# Mutating a nanobody against a bacterial YCII-related domain-containing protein

Our target was a bacterial YCII-related domain-containing protein.

Target sequence: MSQRIAYVYFMDDKPQQIAEQIAAHIDYWKTAELSNYEGGPFSDHSGGLILFDAEDLENAQQIVEQDPFQKYQLLHCHRLKVWLPE

Starting nanobody, numbered sequentially like the target: EVQLVESGGGLVQTGGSLRLSCTASGSIPNDYLRGWYRQVPGTQYELVAGILSDGEIFYEDSVKGRFTISRDNAKNTLYLQMNSLKPEDTGMYYCAGFDYSAVSGSWGQGTQVTVSS

Computed backbone of the complex, before any changes:
Amino acid sequence: MSQRIAYVYFMDDKPQQIAEQIAAHIDYWKTAELSNYEGGPFSDHSGGLILFDAEDLENAQQIVEQDPFQKYQLLHCHRLKVWLPE
Amino acid sequence: EVQLVESGGGLVQTGGSLRLSCTASGSIPNDYLRGWYRQVPGTQYELVAGILSDGEIFYEDSVKGRFTISRDNAKNTLYLQMNSLKPEDTGMYYCAGFDYSAVSGSWGQGTQVTVSS
């Protein structure tokens, strides 16, 4: 039984380091082969929202921890939630 | 769909110069960062130079003082002037446009730069 995951993140003010990792970040999410995947930036370039299905929150946490933006500490803050859309 | 087309690559001797160009076929949605990246096959992409929408420019340390990124918004074209080329600058050079918080971006097909001793 899978759950709908919402991952919201906001970028730190590290534009050169982000530019160095953005190709790997995009490649990670494209190659992760996640079910029901949707992702994109907020219009003000402050961060993004990624939606996907995962087994549970622990599984989702392991997935987001491998994102280069997390691995290289390029996020100001982030949240990971099971989302219950109506 | 926006296409990025690189040109200007080639074979040069150490100490030579090349000017790369990258022309976009239309507006890049959510365009925040444009940059030049390079890759030797079997390796990760390396950022060479980048320019943000607000005009902030940055360079990878090994190219500082030798390479210059610039843009011509009227022609929708990004440039990389490469001077004092070294054999270690050899690789496939790609231009790219990103929103750095997104999972997607636009890449060109690449232009080969080969620097001989």

Nothing was tested at the bench; all structures and effects on binding were model predictions.

## Y32→H, L52→S, F98→M and Y100→F

We begin with mutations in all three binding loops. The nanobody's Y32 lay against target H45, L52 against P15, F98 against I22 and I26, and Y100 against M11, I18 and H45. The mutant was predicted to be severely damaging. It could not be placed reliably on the target, so we cannot assign blame among the mutations.

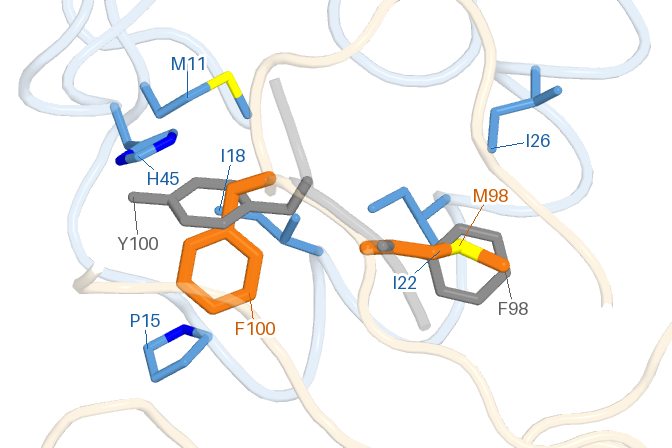
Y100→F and F98→M, with old side chains gray, new ones orange, and target residues, including M11, I18, I22 and I26, blue. In every panel, a dashed line is a polar contact in that particular model; the discussion ignores those that don't recur across predictions.

## L52→G, Y100→D, S101→T and V103→R

Again from the starting design, L52 covered target P15, Y100 met M11, I18 and H45, S101 touched P41, and V103 touched target Y37 and G39. This combination was expected to reduce affinity sharply. No trustworthy pose emerged, perhaps because charges had replaced side chains resting on largely nonpolar surfaces.

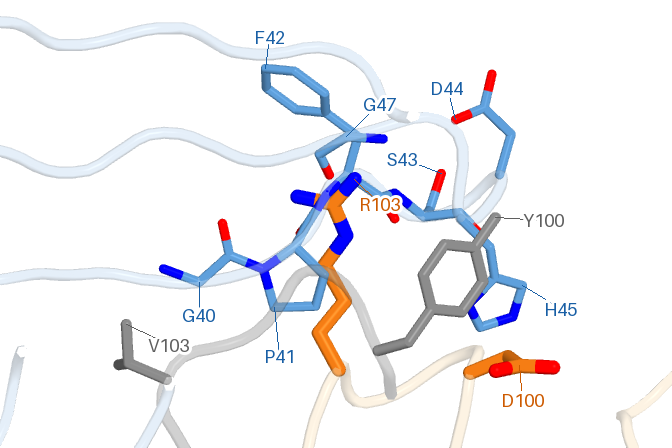
Y100→D and V103→R, laid onto the earlier pose, near target G40, P41, D44 and H45.

## Y32→D, L52→G, D99→E and S101→R

Here Y32 had touched target H45, L52 P15, and S101 P41, while D99 lay on P41 and hydrogen-bonded to H45. The prediction was that these mutations were damaging. Of the new residues, only R101 even grazed the target, at H45. The nanobody's Y100 also left M11, and V103 left G39, suggesting a general loosening.

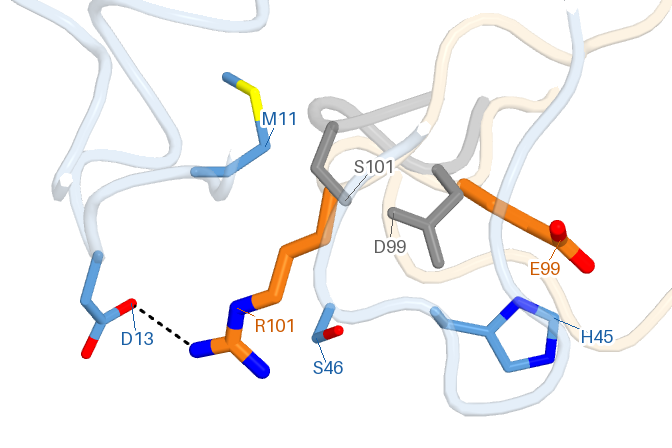
S101→R and D99→E near target M11, D13 and H45, with the old binder laid onto the new pose.

## Y32→S and F98→M

Now take just two rings: Y32, against target H45, and F98, against I22 and I26. Replacing both was predicted to be tolerated, with no real gain, so the starting design remained the current lead. S32 made no lasting contact and M98 kept only I22. The nanobody's N30 settled against H45, possibly compensating.

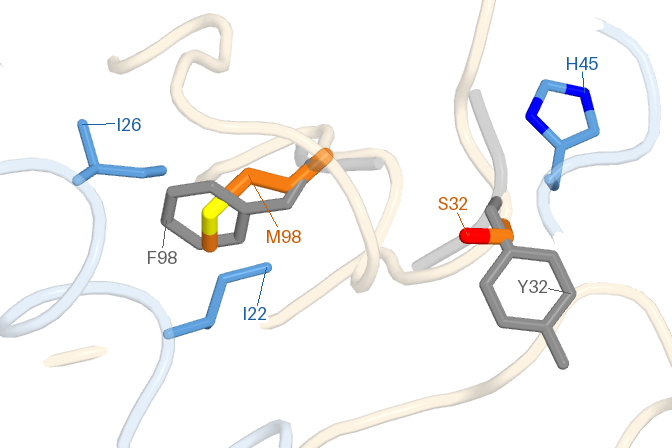
F98→M and Y32→S with target I22, I26 and H45.

## F58→V, Y100→L, V103→I and S104→I

In CDR2, F58 spanned target P15, Q16 and A19. In CDR3, Y100 met M11, I18 and H45, V103 met target Y37 and G39, and S104 brushed I26. The mutant was expected to reduce affinity. Its pose was too uncertain to tell us which mutation mattered.

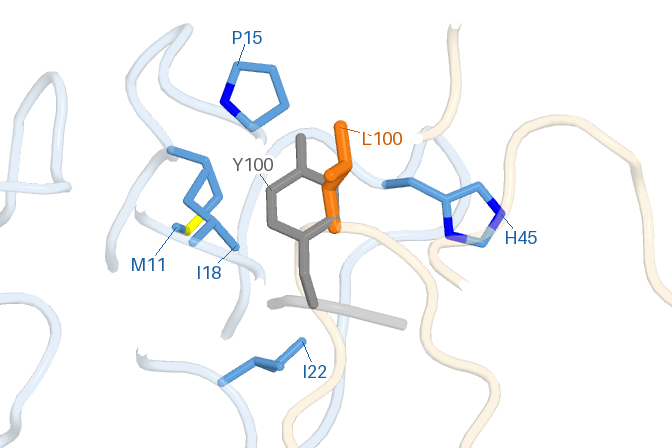
Y100→L with target M11, P15, I18, I22 and H45.

## Y59→A and V103→Y

The backbone of Y59 hydrogen-bonded to target Q16, and V103 sat on target Y37 and G39. Together, these mutations were predicted to be highly damaging, and no dependable complex was modelled. Alanine can still make a backbone bond, so crowding by Y103 is one possibility, though Y59 may also have supported its own loop.

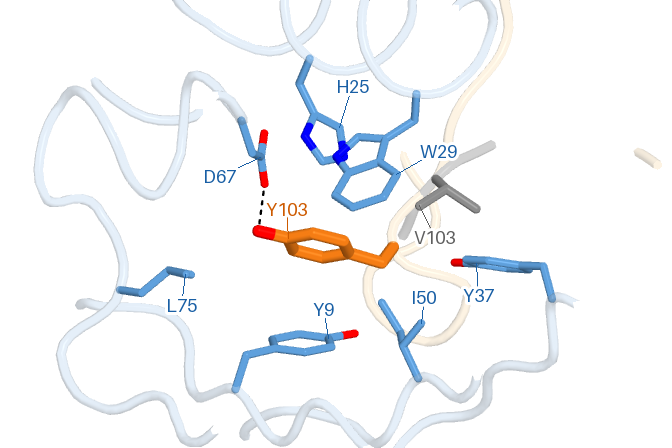
V103→Y with target Y9, H25, W29, Y37 and I50.

## D31→F, S101→A, A102→G and V103→T

D31 had no persistent target contact. S101 touched target P41, the backbone of A102 bonded to H25, and V103 touched target Y37 and G39. This mutant was predicted to be advantageous, and it became the current lead.

A101 now lay against target Y9 and G47, with a backbone hydrogen bond to Y9. G102 kept the H25 bond and T103 moved onto G40 and P41, although F31 stayed clear and D99 lost its bond to H45. Small residues may have let the loop lie closer to the target's glycine-rich strands, but no single mutation can take the credit.

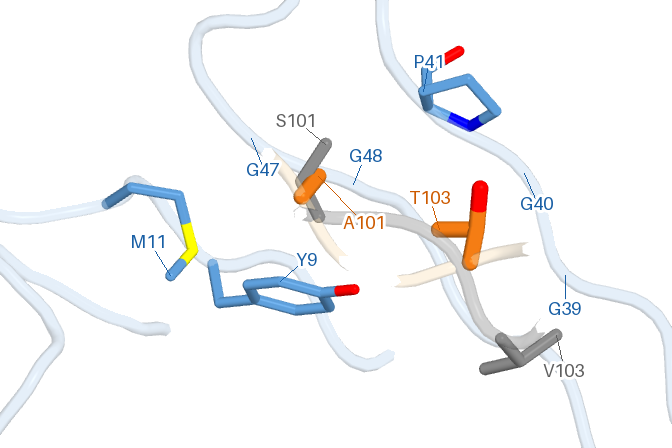
S101→A and V103→T with target Y9, G40, P41 and G47.

## D99→Y

In the new lead, D99 rested on target P41. Tyrosine alone was expected to reduce affinity, and we leave it behind. It still touched P41, but the nanobody shifted. F98 reached target A23 and the Y100 backbone bonded to Y9 and H25, while L33 lost I22, L52 lost P15 and Y59 lost its bond to Q16. Accommodating the ring apparently cost more than it returned.

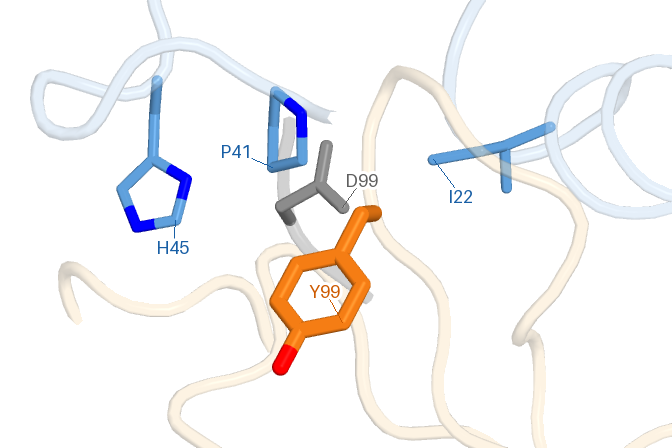
D99→Y with target I22, P41 and H45.

## Y32→F and Y100→L

Next came two tyrosines: Y32 on target H45, and Y100 on M11, P15 and I18. The pair of mutations was expected to enhance affinity greatly, and the mutant took over as current lead.

The pose changed. F32 reached target I18 and I22 as well as H45. L100 nestled against M11, H45, G47 and F69, its backbone bonding to Y9 and H25. The nanobody's N30 and D99 gained bonds to H45, although L33 lost I22 and the framework lost contacts with A19 and E20.

Removing the hydroxyls and shrinking position 100 plausibly let both residues settle into nonpolar surroundings. Remember, though, that Y100→L had appeared in a damaging combination, so context evidently mattered.

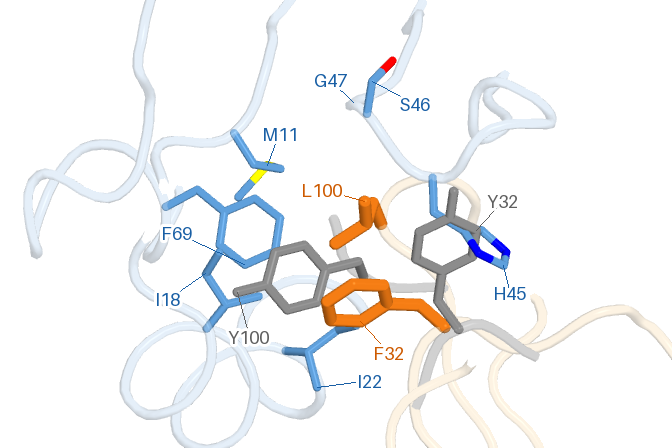
Y100→L and Y32→F with target M11, I18, I22, H45 and F69, the old binder laid onto the new pose.

## N30→D, F31→H, L33→S and S104→P

The backbone of N30 bonded to target H45, which F31 only skimmed. L33 lay on A19, and S104 grazed I26. These mutations were predicted to be very damaging. H31 met H45 and P104 still grazed I26, but D30 and S33 disengaged. The nanobody shifted, regaining target A19, E20 and P15 elsewhere while F32 lost I18, I22 and H45. Dislodging that ring probably outweighed the gains.

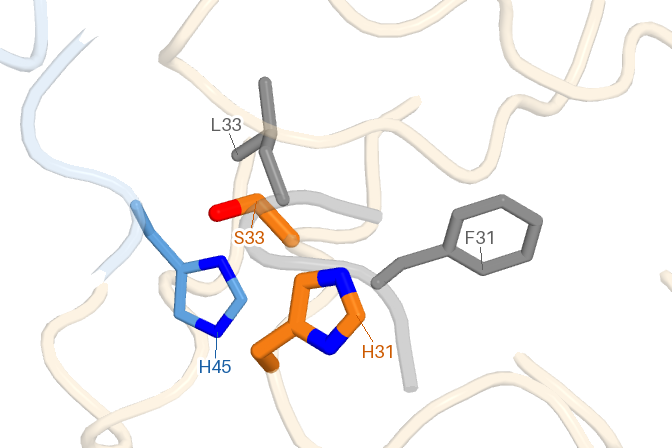
F31→H and L33→S near target H45, with the old binder laid onto the new pose.

## N30→S, S53→R, L100→K and A101→S

N30 and S53 both hydrogen-bonded to target H45. L100 occupied the site around M11 and F69, and A101 touched G40. A steep reduction in affinity was expected for this mutant. S30 and R53 let go, K100 retained only M11, and F32 was again dislodged as the pose moved. S101 found target Y9, P41 and G47, evidently not enough. Lysine's charge may have been a poor match for leucine's nonpolar site.

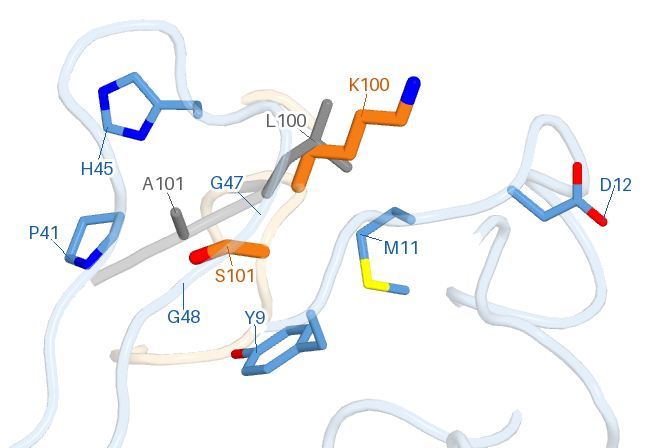
L100→K and A101→S with target Y9, M11, P41, H45 and G47, the old binder laid onto the new pose.

## S53→Y, F58→S, L100→M and G102→L

S53 bonded to target H45, F58 covered P15 and Q16, and L100 sat among M11, H45, G47 and F69. G102 lightly touched target I26, W29, Y37, G39 and G40. The combination was predicted to be strongly damaging and gave no credible pose. With so many neighbors, position 102 may have lacked room for leucine, although that mutation was never tried alone.

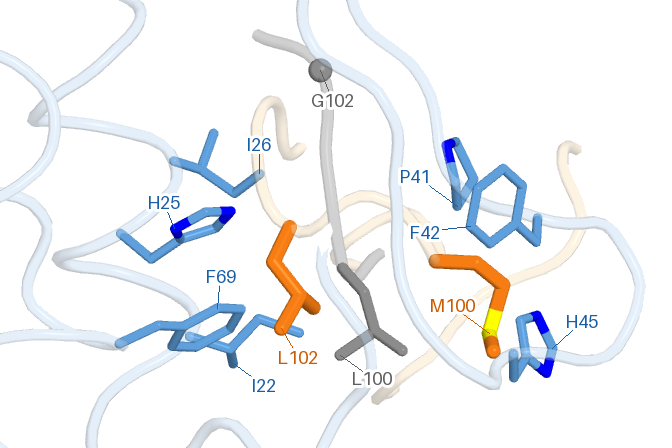
L100→M and G102→L, laid onto the earlier pose, with target I22, H25, I26, H45 and F69.

## D99→R

We return to D99, which now touched target P41 and hydrogen-bonded to H45. Arginine was predicted to be advantageous, making this mutant the current lead.

R99 kept only P41. Elsewhere, N30 traded its backbone bond to H45 for a bond to the target's S43 backbone, L33 regained I22, L52 regained P15, and L100 lost G47. Arginine is more flexible than the tyrosine tried earlier, and its charge might suit this acidic target. But no salt bridge appeared, and the contacts do not fully explain the gain.

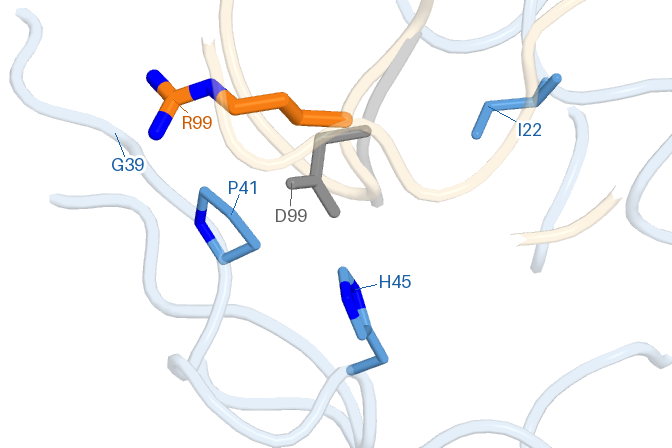
D99→R with target I22, G39, P41 and H45.

## L52→G, F58→L, G102→N and S104→N

L52 touched target P15, and F58 touched P15, Q16 and A19. The backbone of G102 bonded to target Y37, while S104 skimmed I26. This mutant was expected to reduce affinity drastically, and its placement was unresolved. Once more, a larger residue at 102 accompanied a predicted loss, but stripping the side chain from L52 could also have contributed.

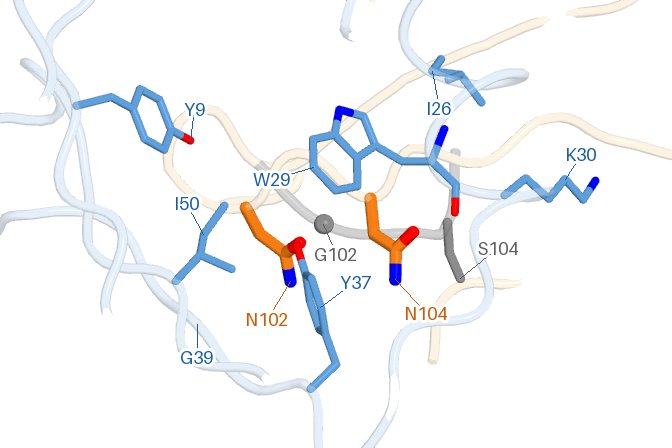
G102→N and S104→N with target I26, W29, K30, Y37 and G39.

## N30→S, L33→V, F58→L and S104→E

N30 bonded to target S43 and H45, L33 lay on A19 and I22, F58 spanned P15, Q16 and A19, and S104 hardly reached I26. The mutations were expected to enhance affinity, and all were carried into the current lead.

E104 formed a salt bridge with target K30. S30 kept a bond to H45, V33 kept I22, and L58 kept Q16. The nanobody's Y37, L47 and Y59 recovered contacts with target A19, E20 and Q16, respectively, although F32 lost H45 and F98 lost I26. The charge pair may have helped, as may smaller side chains letting the framework approach the helix; we cannot separate the two.

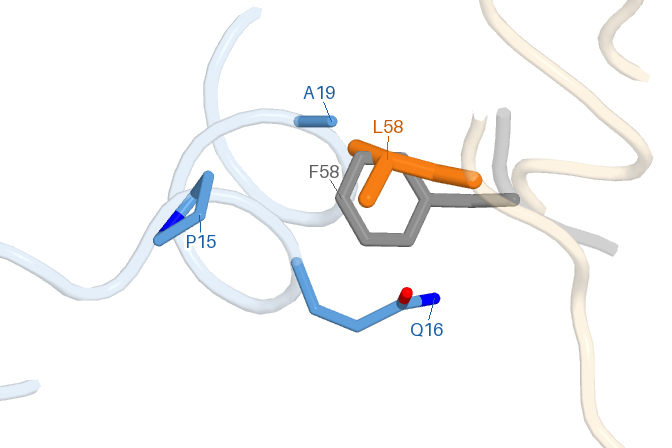
F58→L with target P15, Q16 and A19.

## F32→N, V33→I, F98→L and E104→P

F32 lay on target I18 and I22, V33 on I22, and F98 on I22 and A23, while E104 paired with K30. The mutant was predicted to be deeply damaging. It yielded no reliable pose, plausibly because it gave up both the rings against the helix and the salt bridge.

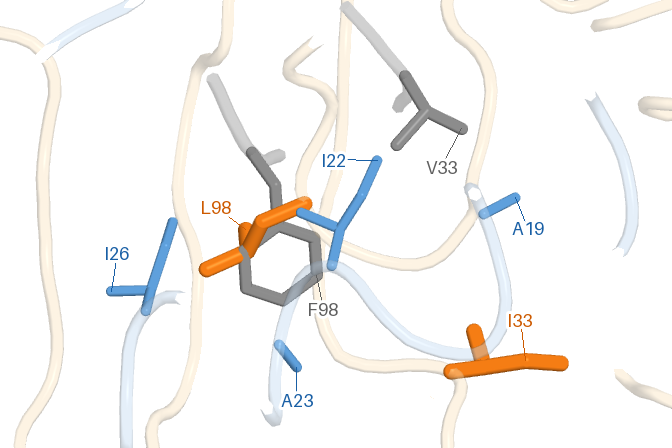
F98→L and V33→I with target A19, I22, A23 and I26.

## V33→I

V33 touched target I22. On its own, isoleucine was predicted to be tolerated, leaving the current lead unchanged. I33 added target A19, and L58 took over P15 from L52. There seemed to be room for the extra carbon, so this mutation alone was unlikely to explain the previous result.

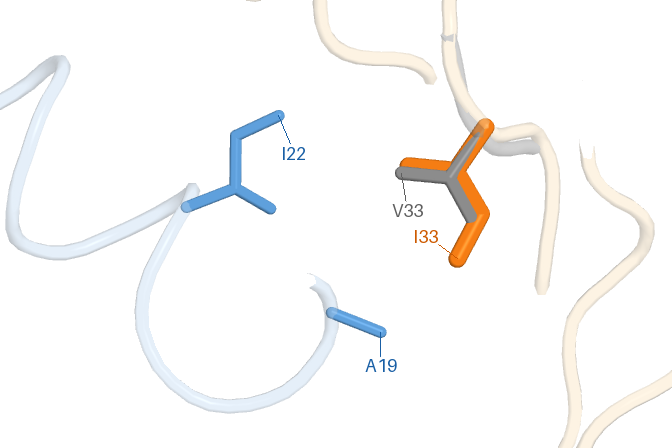
V33→I with target A19 and I22.

## What this target wanted

The best design overall was the lead that acquired N30→S, L33→V, F58→L and S104→E. It had a confidently modelled interface and was expected to enhance affinity greatly over the start.

Final sequence: EVQLVESGGGLVQTGGSLRLSCTASGSIPSFFVRGWYRQVPGTQYELVAGILSDGEILYEDSVKGRFTISRDNAKNTLYLQMNSLKPEDTGMYYCAGFRLAGTEGSWGQGTQVTVSS

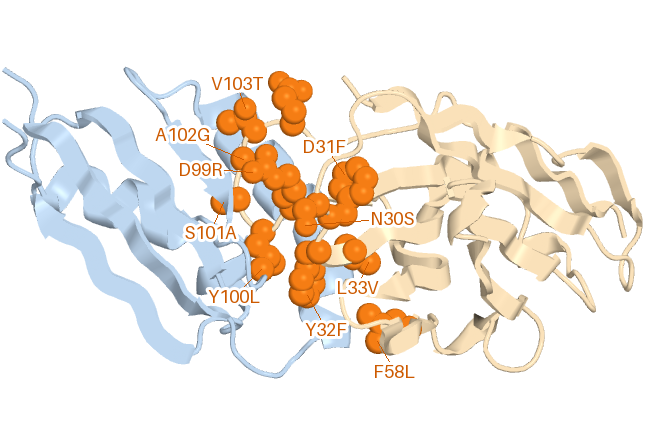
The final complex, with the target pale blue, the binder pale orange and side chains that differ from the start as orange spheres.

So what did the predictions favor? Along the target's helices, they favored nonpolar cover: binder F32, V33 and F98 around I18, I22 and A23, with L47, L52, L58 and W107 alongside. Binder Y37 and Y59 added hydrogen bonds to target A19 and Q16.

In CDR3, they favored leucine at 100, against target M11 and F69 with backbone bonds to Y9 and H25, followed by small residues: alanine, glycine and threonine at 101 to 103. Around the edges, they favored arginine at 99 beside target P41, a small polar residue at 30 for H45, and glutamate at 104 facing target K30.

The predictions disfavored tyrosine at 99 and combinations that put charge at 100, added bulk at 102, placed tyrosine or arginine at 103, or displaced F32. Most of these lessons came from grouped mutations, so they apply more firmly to the combinations than to any single residue.